# Changes to a minibinder against a PTS EIIB domain

The target was a PTS EIIB type-1 domain-containing protein from Enterobacteriaceae.

Target sequence: MNELKQADIDRLIERVGGRDNIATVSHCITRLRFVLRQPANARLKEIEQLPMVKGCFTNAGPFQMVIGTEVGDYYKAQLDATGKAHTDKEQAKKPLVRT

Starting binder sequence: DWLRFRVISVKGDIPDPSTLRARLRRLSDDRYRLRVRYRGRTYDYDAELISIRNDRKVLSVIGSDGQDFVAEGDTLIIYFADDGKVKAFTLRRQ

The predicted pose of the binder on its target:
């Protein structure tokens, strides 16, 4: 099991093309998802070498990384480091009327 | 032909984790079936191969939103969501 390290958070940001290349961050059961402004800037082989990344791919949409059980922790750390919070599944499901 | 797996570790609070047995079968180039026996119940999952790097395969449960199994060498990791948390079994091929 990988302990969450700030250096790995920072490396992931660099390897997806930098903080300004990340438009949104979200997650699902096992995957961290980035919508990237310039998807071609993602360095997939270097991203896959990160200890928390089990695999990564881009299937006609967001850039996705399989993290596993710690995905929630990595999601929060990526929101904090990028300032690019867009709603995850909790906020995305709520009607806009409440806010 | 089924590959058979037994639990060697877990992540998360899981009752009787060592009783789980898993079997994995390739159905085609990009499709697999995972059969899990756990606490008297049998669960079948069909999965699609979505990533392969060296000997690491990521298998995505068909019909799920990103529920994945990871097979690498003789190791299989089964992830699942329970009580708002992601838990895992790590298994070794028999």
């Amino acid at each position: 099991m990988n302990e969450l390290k700030q250096a790995d958070i920072d490396r992931l940001i660099e390897r997806v093309g930098g903080r300004d290349n990340i438009a949104t961050v979200s997650h699902c059961i096992t995957r961290l998802r980035f919508v990237l402004r310039q998807p071609a800037n993602a360095r997939l082989k270097e991203i896959e070498q990160l200890p928390m990344v089990k695999g990564c791919f881009t299937n006609a949409g967001p850039f996705q990384m399989v993290i596993g059980t710690e995905v929630g922790d990595y999601y929060k750390a990526q929101l904090d480091a990028t300032g690019k919070a867009h709603t995850d599944k909790e906020q995305a499901k709520k009607p806009l009327v409440r806010t | 032909d089924w590959l058979r797996f037994r639990v060697i570790s877990v992540k998360g609070d899981i009752p009787d984790p060592s009783t789980l047995r898993a079997r994995l079968r390739r159905l085609s180039d990009d499709r697999y079936r995972l059969r899990v026996r756990y606490r008297g119940r049998t669960y079948d999952y069909d999965a699609e191969l979505i990533s392969i790097r060296n000997d690491r395969k990521v298998l995505s449960v068909i019909g799920s939103d990103g529920q994945d199994f990871v097979a690498e060498g003789d190791t299989l990791i089964i992830y699942f969501a329970d009580d708002g948390k992601v838990k895992a079994f790590t298994l070794r091929r028999q």

Every structure and binding outcome described here came from prediction rather than measurement.

1. The first variant changed R to E at position 56, on strand 5 of the starting binder, which served as the template. R56 had rested against target K54 and hydrogen-bonded to the backbone of target V53 and K54. With this change, affinity was predicted to decrease, and the template was kept. The variant could not be placed reliably on the target. Glutamate's side chain cannot donate hydrogen bonds to backbone carbonyls, a likely reason for the loss.

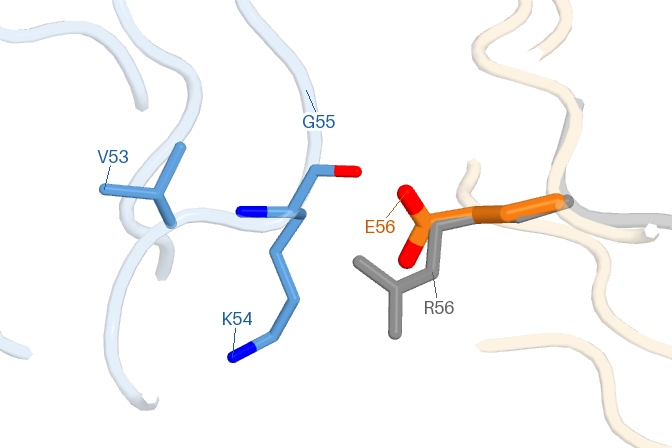
R to E at position 56, laid onto the template's pose, with the old side chain gray, the new one orange and target V53, K54 and G55 blue. Each close-up shows one of several predicted models, with close polar atoms joined by dashes; some don't hold up in repeat predictions, and the text doesn't count them.

2. This variant changed K to N at position 11 and S to Q at position 60. K11 had touched target T69 and formed a salt bridge with target E70, while S60 had hydrogen-bonded to target R31. With both changes present, modelled binding appeared diminished, and neither was kept. No dependable pose emerged. Asparagine lacks lysine's charge and glutamine needs more room than serine, so either could have been responsible.

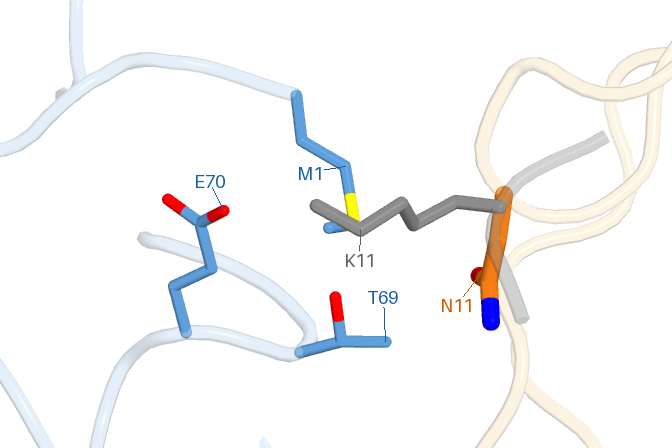
K to N at position 11, with target M1, T69 and E70.

3. Next came D to E at position 65, in a binder loop where D65 had formed a salt bridge with target R33. The change was predicted to be roughly neutral for binding, leaving the template in place. E65 lost the bridge and only grazed target C28 and I29, suggesting that this charge pair contributed little.

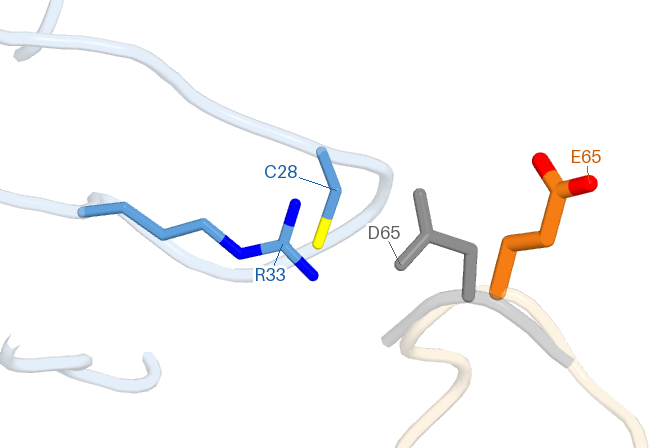
D to E at position 65, with target C28 and R33.

4. On strand 6, the change was D to L at position 68. D68 had hydrogen-bonded to target T30, formed a salt bridge with target R31 and leaned against target V66. The substitution greatly reduced predicted affinity and was dropped. The new contacts were uncertain, but leucine, although similar in size, offers neither a charge nor a hydrogen-bonding group, and probably left the polar partners unsatisfied.

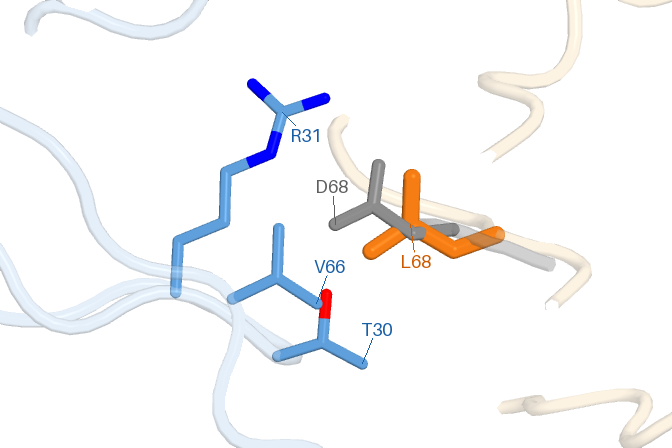
D to L at position 68, with target T30, R31 and V66.

5. This variant combined R to E at position 56 with V to I at position 86. R56 had held the target backbone at V53 and K54, and V86, on strand 8, had sat against target I29 and T69. Set against the template, it was a far weaker predicted binder and was discarded. Its placement was unresolved. Since the position 56 change alone had cost less, isoleucine's extra bulk may have added a penalty, though it was never tried alone.

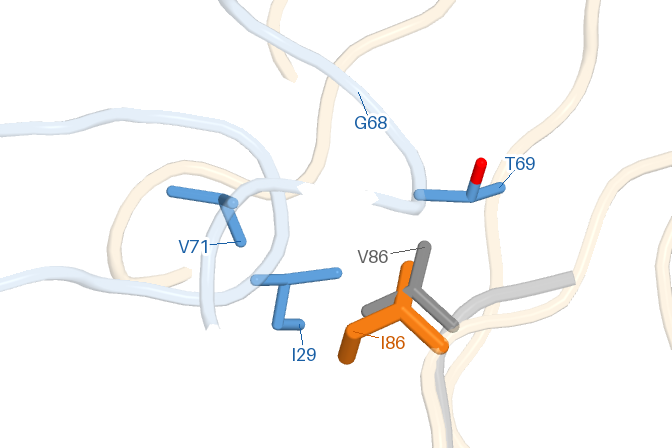
V to I at position 86, with target I29, G68, T69 and V71.

6. The changes here were R to Y at position 53 and D to Y at position 68. R53, on strand 4, had engaged both the backbone and the charge of target E48, while D68 had met target T30, R31 and V66. The upshot was much worse predicted binding, so the template stayed. No trustworthy complex resulted. Both changes replaced a salt-bridging group with a neutral ring, and their effects could not be separated.

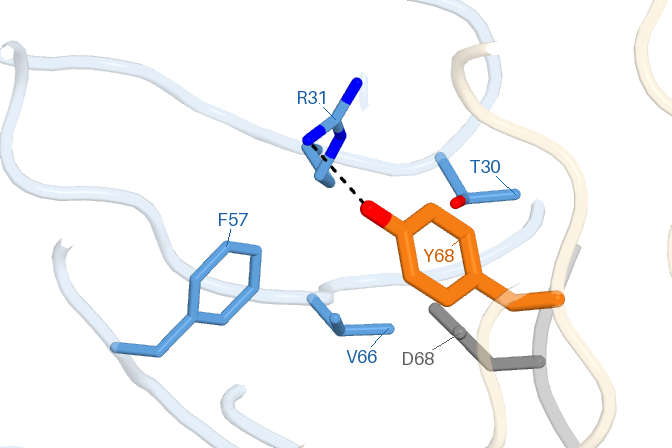
D to Y at position 68, with target T30, R31, F57 and V66.

7. The next change was R to Y at position 56, where arginine had lain against target K54 and bonded to the backbone there and at V53. With tyrosine, affinity was expected to fall, and the change was set aside. The pose was uncertain. As glutamate had also lost ground here, arginine's reach, charge and hydrogen-bond donors probably suited this stretch of backbone.

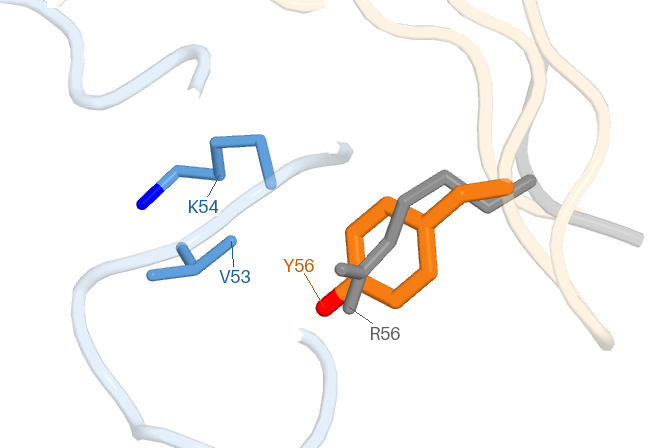
R to Y at position 56, laid onto the template's pose, with target V53 and K54.

8. This variant changed D to P at position 68, replacing the partner of target T30, R31 and V66. In the presence of proline, computed binding appeared sharply diminished, and the template held. No clear binding arrangement was found. Proline removes the carboxylate and also tends to disrupt strands, so both the contacts and the local fold may have suffered.

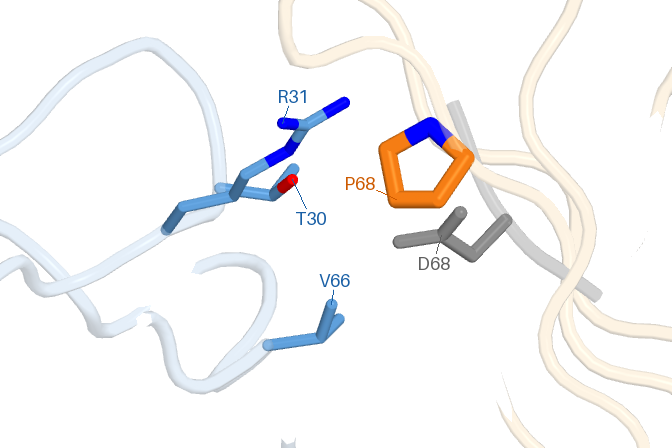
D to P at position 68, with target T30, R31 and V66.

9. Then came R to K at position 53. R53 had touched target E48, hydrogen-bonded to its backbone and formed a salt bridge with its side chain. The change was about neutral for predicted binding and was not carried forward. K53 retained the close contact and backbone bond without the salt bridge, which therefore seemed dispensable.

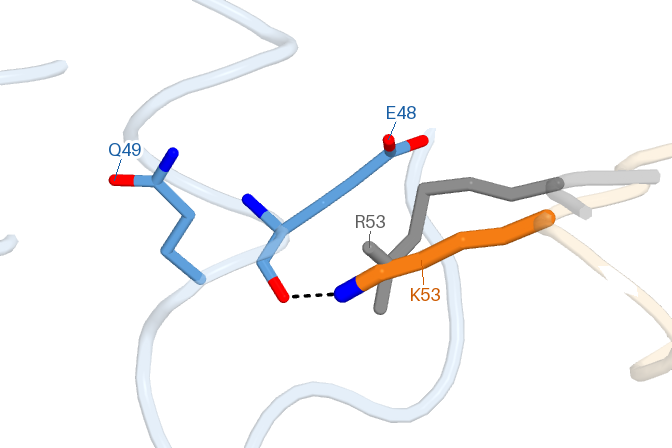
R to K at position 53, with target E48 and Q49.

10. On strand 5, the change was S to D at position 60, where serine had hydrogen-bonded to target R31. The substitution reduced predicted affinity and was rejected. D60 formed a salt bridge with target R31, but binder R56 lost its backbone bond to target V53. Binder D68 already paired with R31, so another carboxylate may have brought repulsion and shifted the fit.

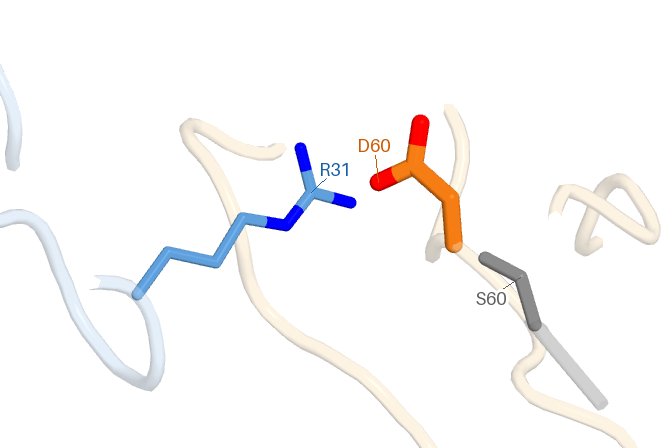
S to D at position 60, with target R31.

11. This variant changed Y to L at position 79, on strand 7. Y79 had lain across target T30, G68 and T69. Compared with the template, it was modelled as a weaker binder and was not kept. Its contacts could not be assigned with confidence. A broad, flat ring probably covered the surface around target G68 better than a smaller, branched side chain could.

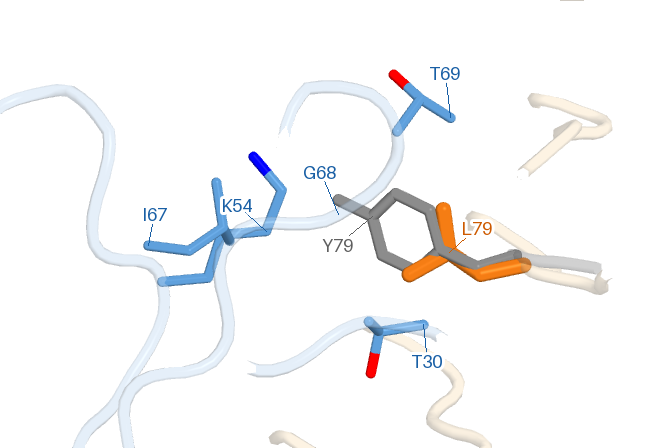
Y to L at position 79, with target T30, K54, I67, G68 and T69.

12. Next was A to S at position 88, on strand 8, where alanine had only brushed target T69. The variant was predicted to bind about as well as the template, which remained. S88 made the same faint contact, and its hydroxyl apparently found no useful partner.

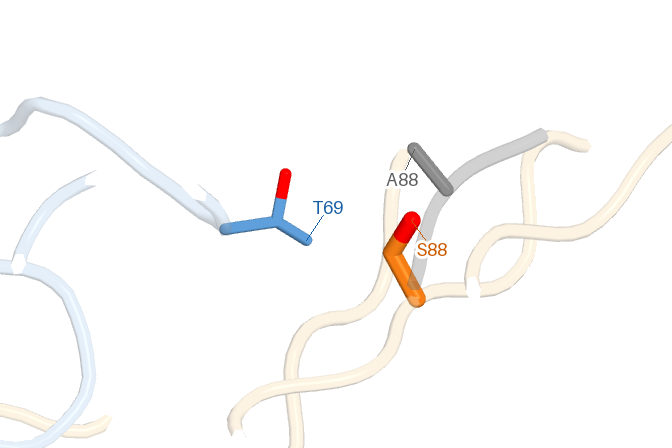
A to S at position 88, with target T69.

13. The change here was D to Q at position 65, the loop residue that had paired with target R33. Affinity was expected to stay about level, and the template was unchanged. Q65 made only glancing contact with target C28, R33 and Q91. Together with the glutamate variant, this suggested that the template needed neither the salt bridge nor a negative charge here.

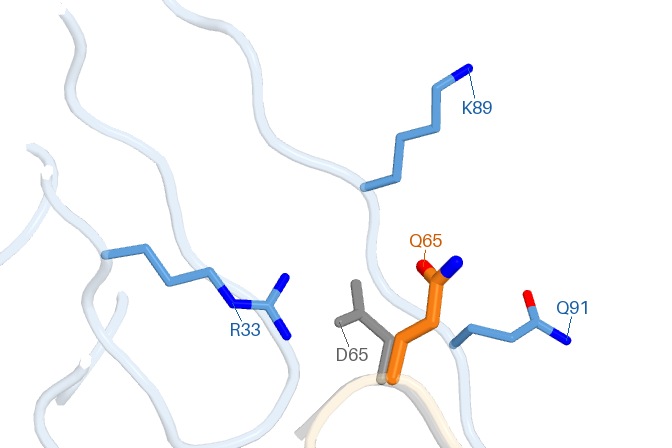
D to Q at position 65, with the old binder laid onto the new pose and target R33, K89 and Q91 drawn.

14. This variant changed D to N at position 68, where aspartate had bonded to target T30 and R31 beside V66. With asparagine present, predicted binding appeared diminished, and the change was dropped. The pose could not be trusted. Asparagine preserves aspartate's approximate shape but not its charge, pointing to the salt bridge as important.

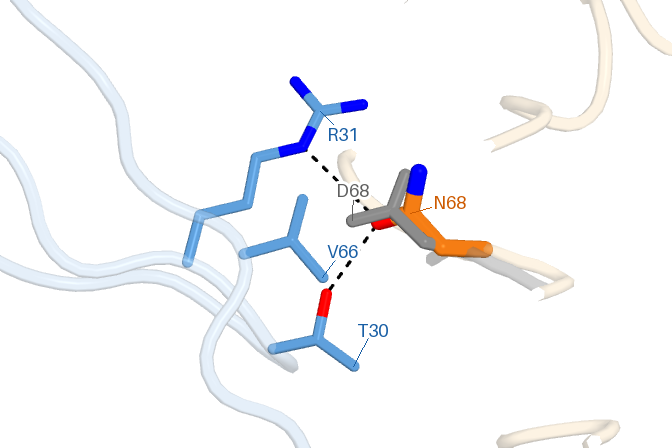
D to N at position 68, with target T30, R31 and V66.

15. Then came D to Q at position 68, again replacing the residue that met target T30, R31 and V66. It was a predicted loss for binding, so aspartate stayed. No reliable placement emerged. Both amides had cost less than leucine or proline, suggesting that hydrogen-bonding ability helped here but could not replace the charge.

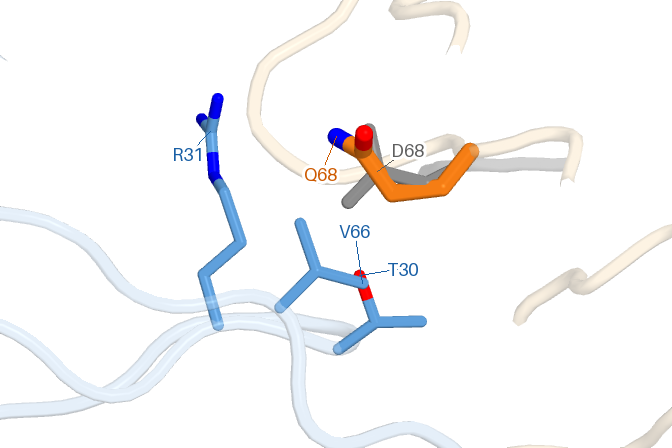
D to Q at position 68, with target T30, R31 and V66.

16. In a binder loop, the change was Q to N at position 67. Q67 had scarcely reached target I29. The substitution enhanced predicted affinity, and this variant became the template. N67 hydrogen-bonded to the backbone of target K94 and nestled against target L96. Binder Y38 and Y43 gained contact with target V97, and binder D82 with target T99, although binder R56 lost its bond to target V53. The shorter amide probably helped settle the target's C-terminal tail against the binder, widening the interface.

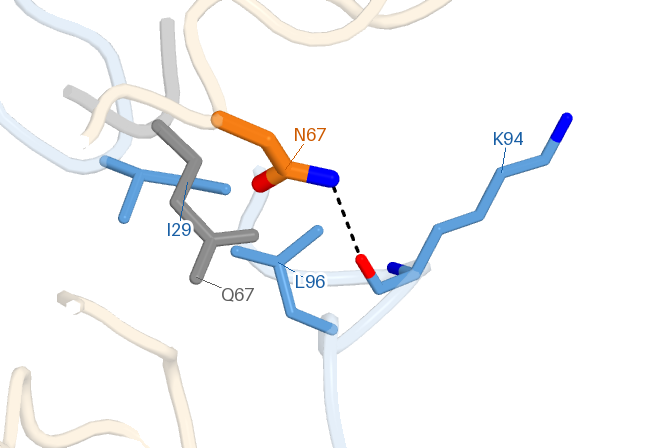
Q to N at position 67, with target I29, K94 and L96.

17. The next change was V to T at position 10, on strand 1, where valine had made no persistent target contact. Set against the N67 template, the variant was a stronger predicted binder and replaced it. T10 also lacked a steady target partner, and binder G66 lost its backbone hydrogen bond to target T30. The contacts did not explain the gain.

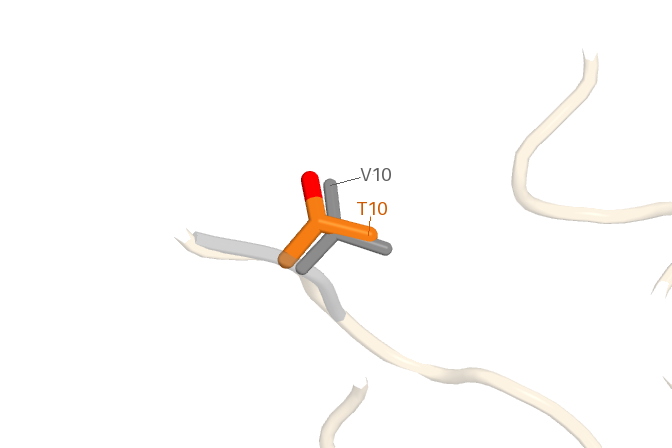
V to T at position 10, with no target residue near enough to draw.

18. This variant changed S to A at position 9, on strand 1, and L to F at position 59, on strand 5. Neither old residue had consistently touched the target. The result was better predicted binding, and both changes joined the template. Neither new residue made steady target contact. Binder D68 regained the contact with target V66 seen at the start, while binder A81 lost contact with target I29. An indirect effect through the binder's fold was possible, but neither change could be credited alone.

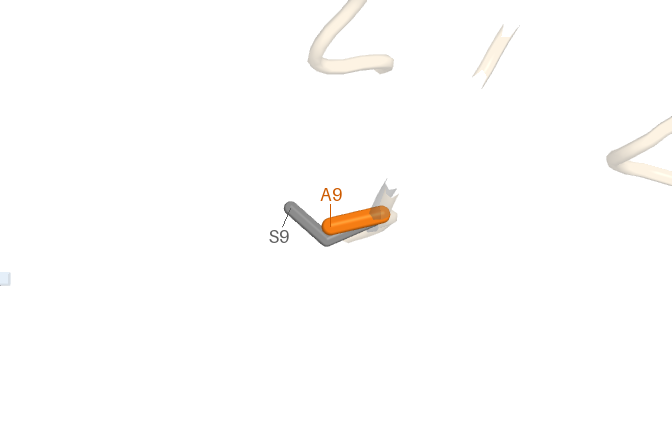
S to A at position 9, with no target residue near enough to draw.

The best design was variant 18, carrying A9, T10, F59 and N67. It was predicted to bind far better than the starting binder, with a confidently modelled interface.

Final binder sequence: DWLRFRVIATKGDIPDPSTLRARLRRLSDDRYRLRVRYRGRTYDYDAELISIRNDRKVFSVIGSDGNDFVAEGDTLIIYFADDGKVKAFTLRRQ

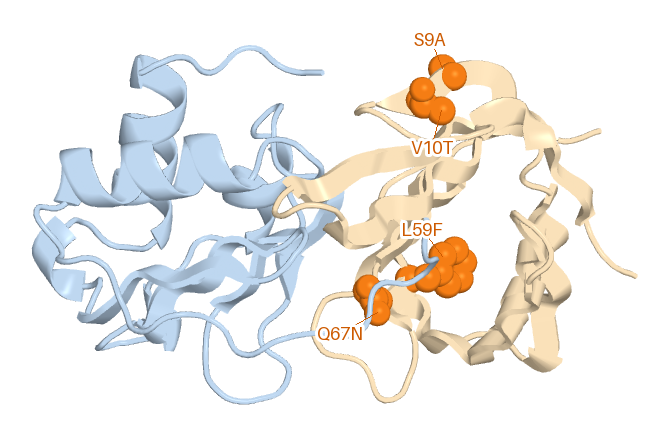
The final complex, with the target pale blue, the binder pale orange and side chains that differ from the start as orange spheres.

Overall, the predictions favored aspartate at binder position 68, facing target T30 and R31, arginine at 56 for the target backbone at V53 and K54, and tyrosine at 79 over target T30, G68 and T69. Serine was preferred to aspartate at binder position 60. Support for keeping binder K11 and V86 came only from paired changes.

The predictions also favored holding the target's tail, with asparagine at binder position 67 meeting target K94 and L96. In the final model, binder Y38, Y43, Y45 and F80 lined that tail with aromatic surface. Binder T10, and A9 together with F59, were favored without steady target contact, while positions 53, 65 and 88 accepted conservative changes without benefit. The changes to avoid, by these predictions, were removing the charge at 68, especially with leucine or proline, placing glutamate or tyrosine at 56, trading the ring at 79 for leucine, and adding another acid beside target R31.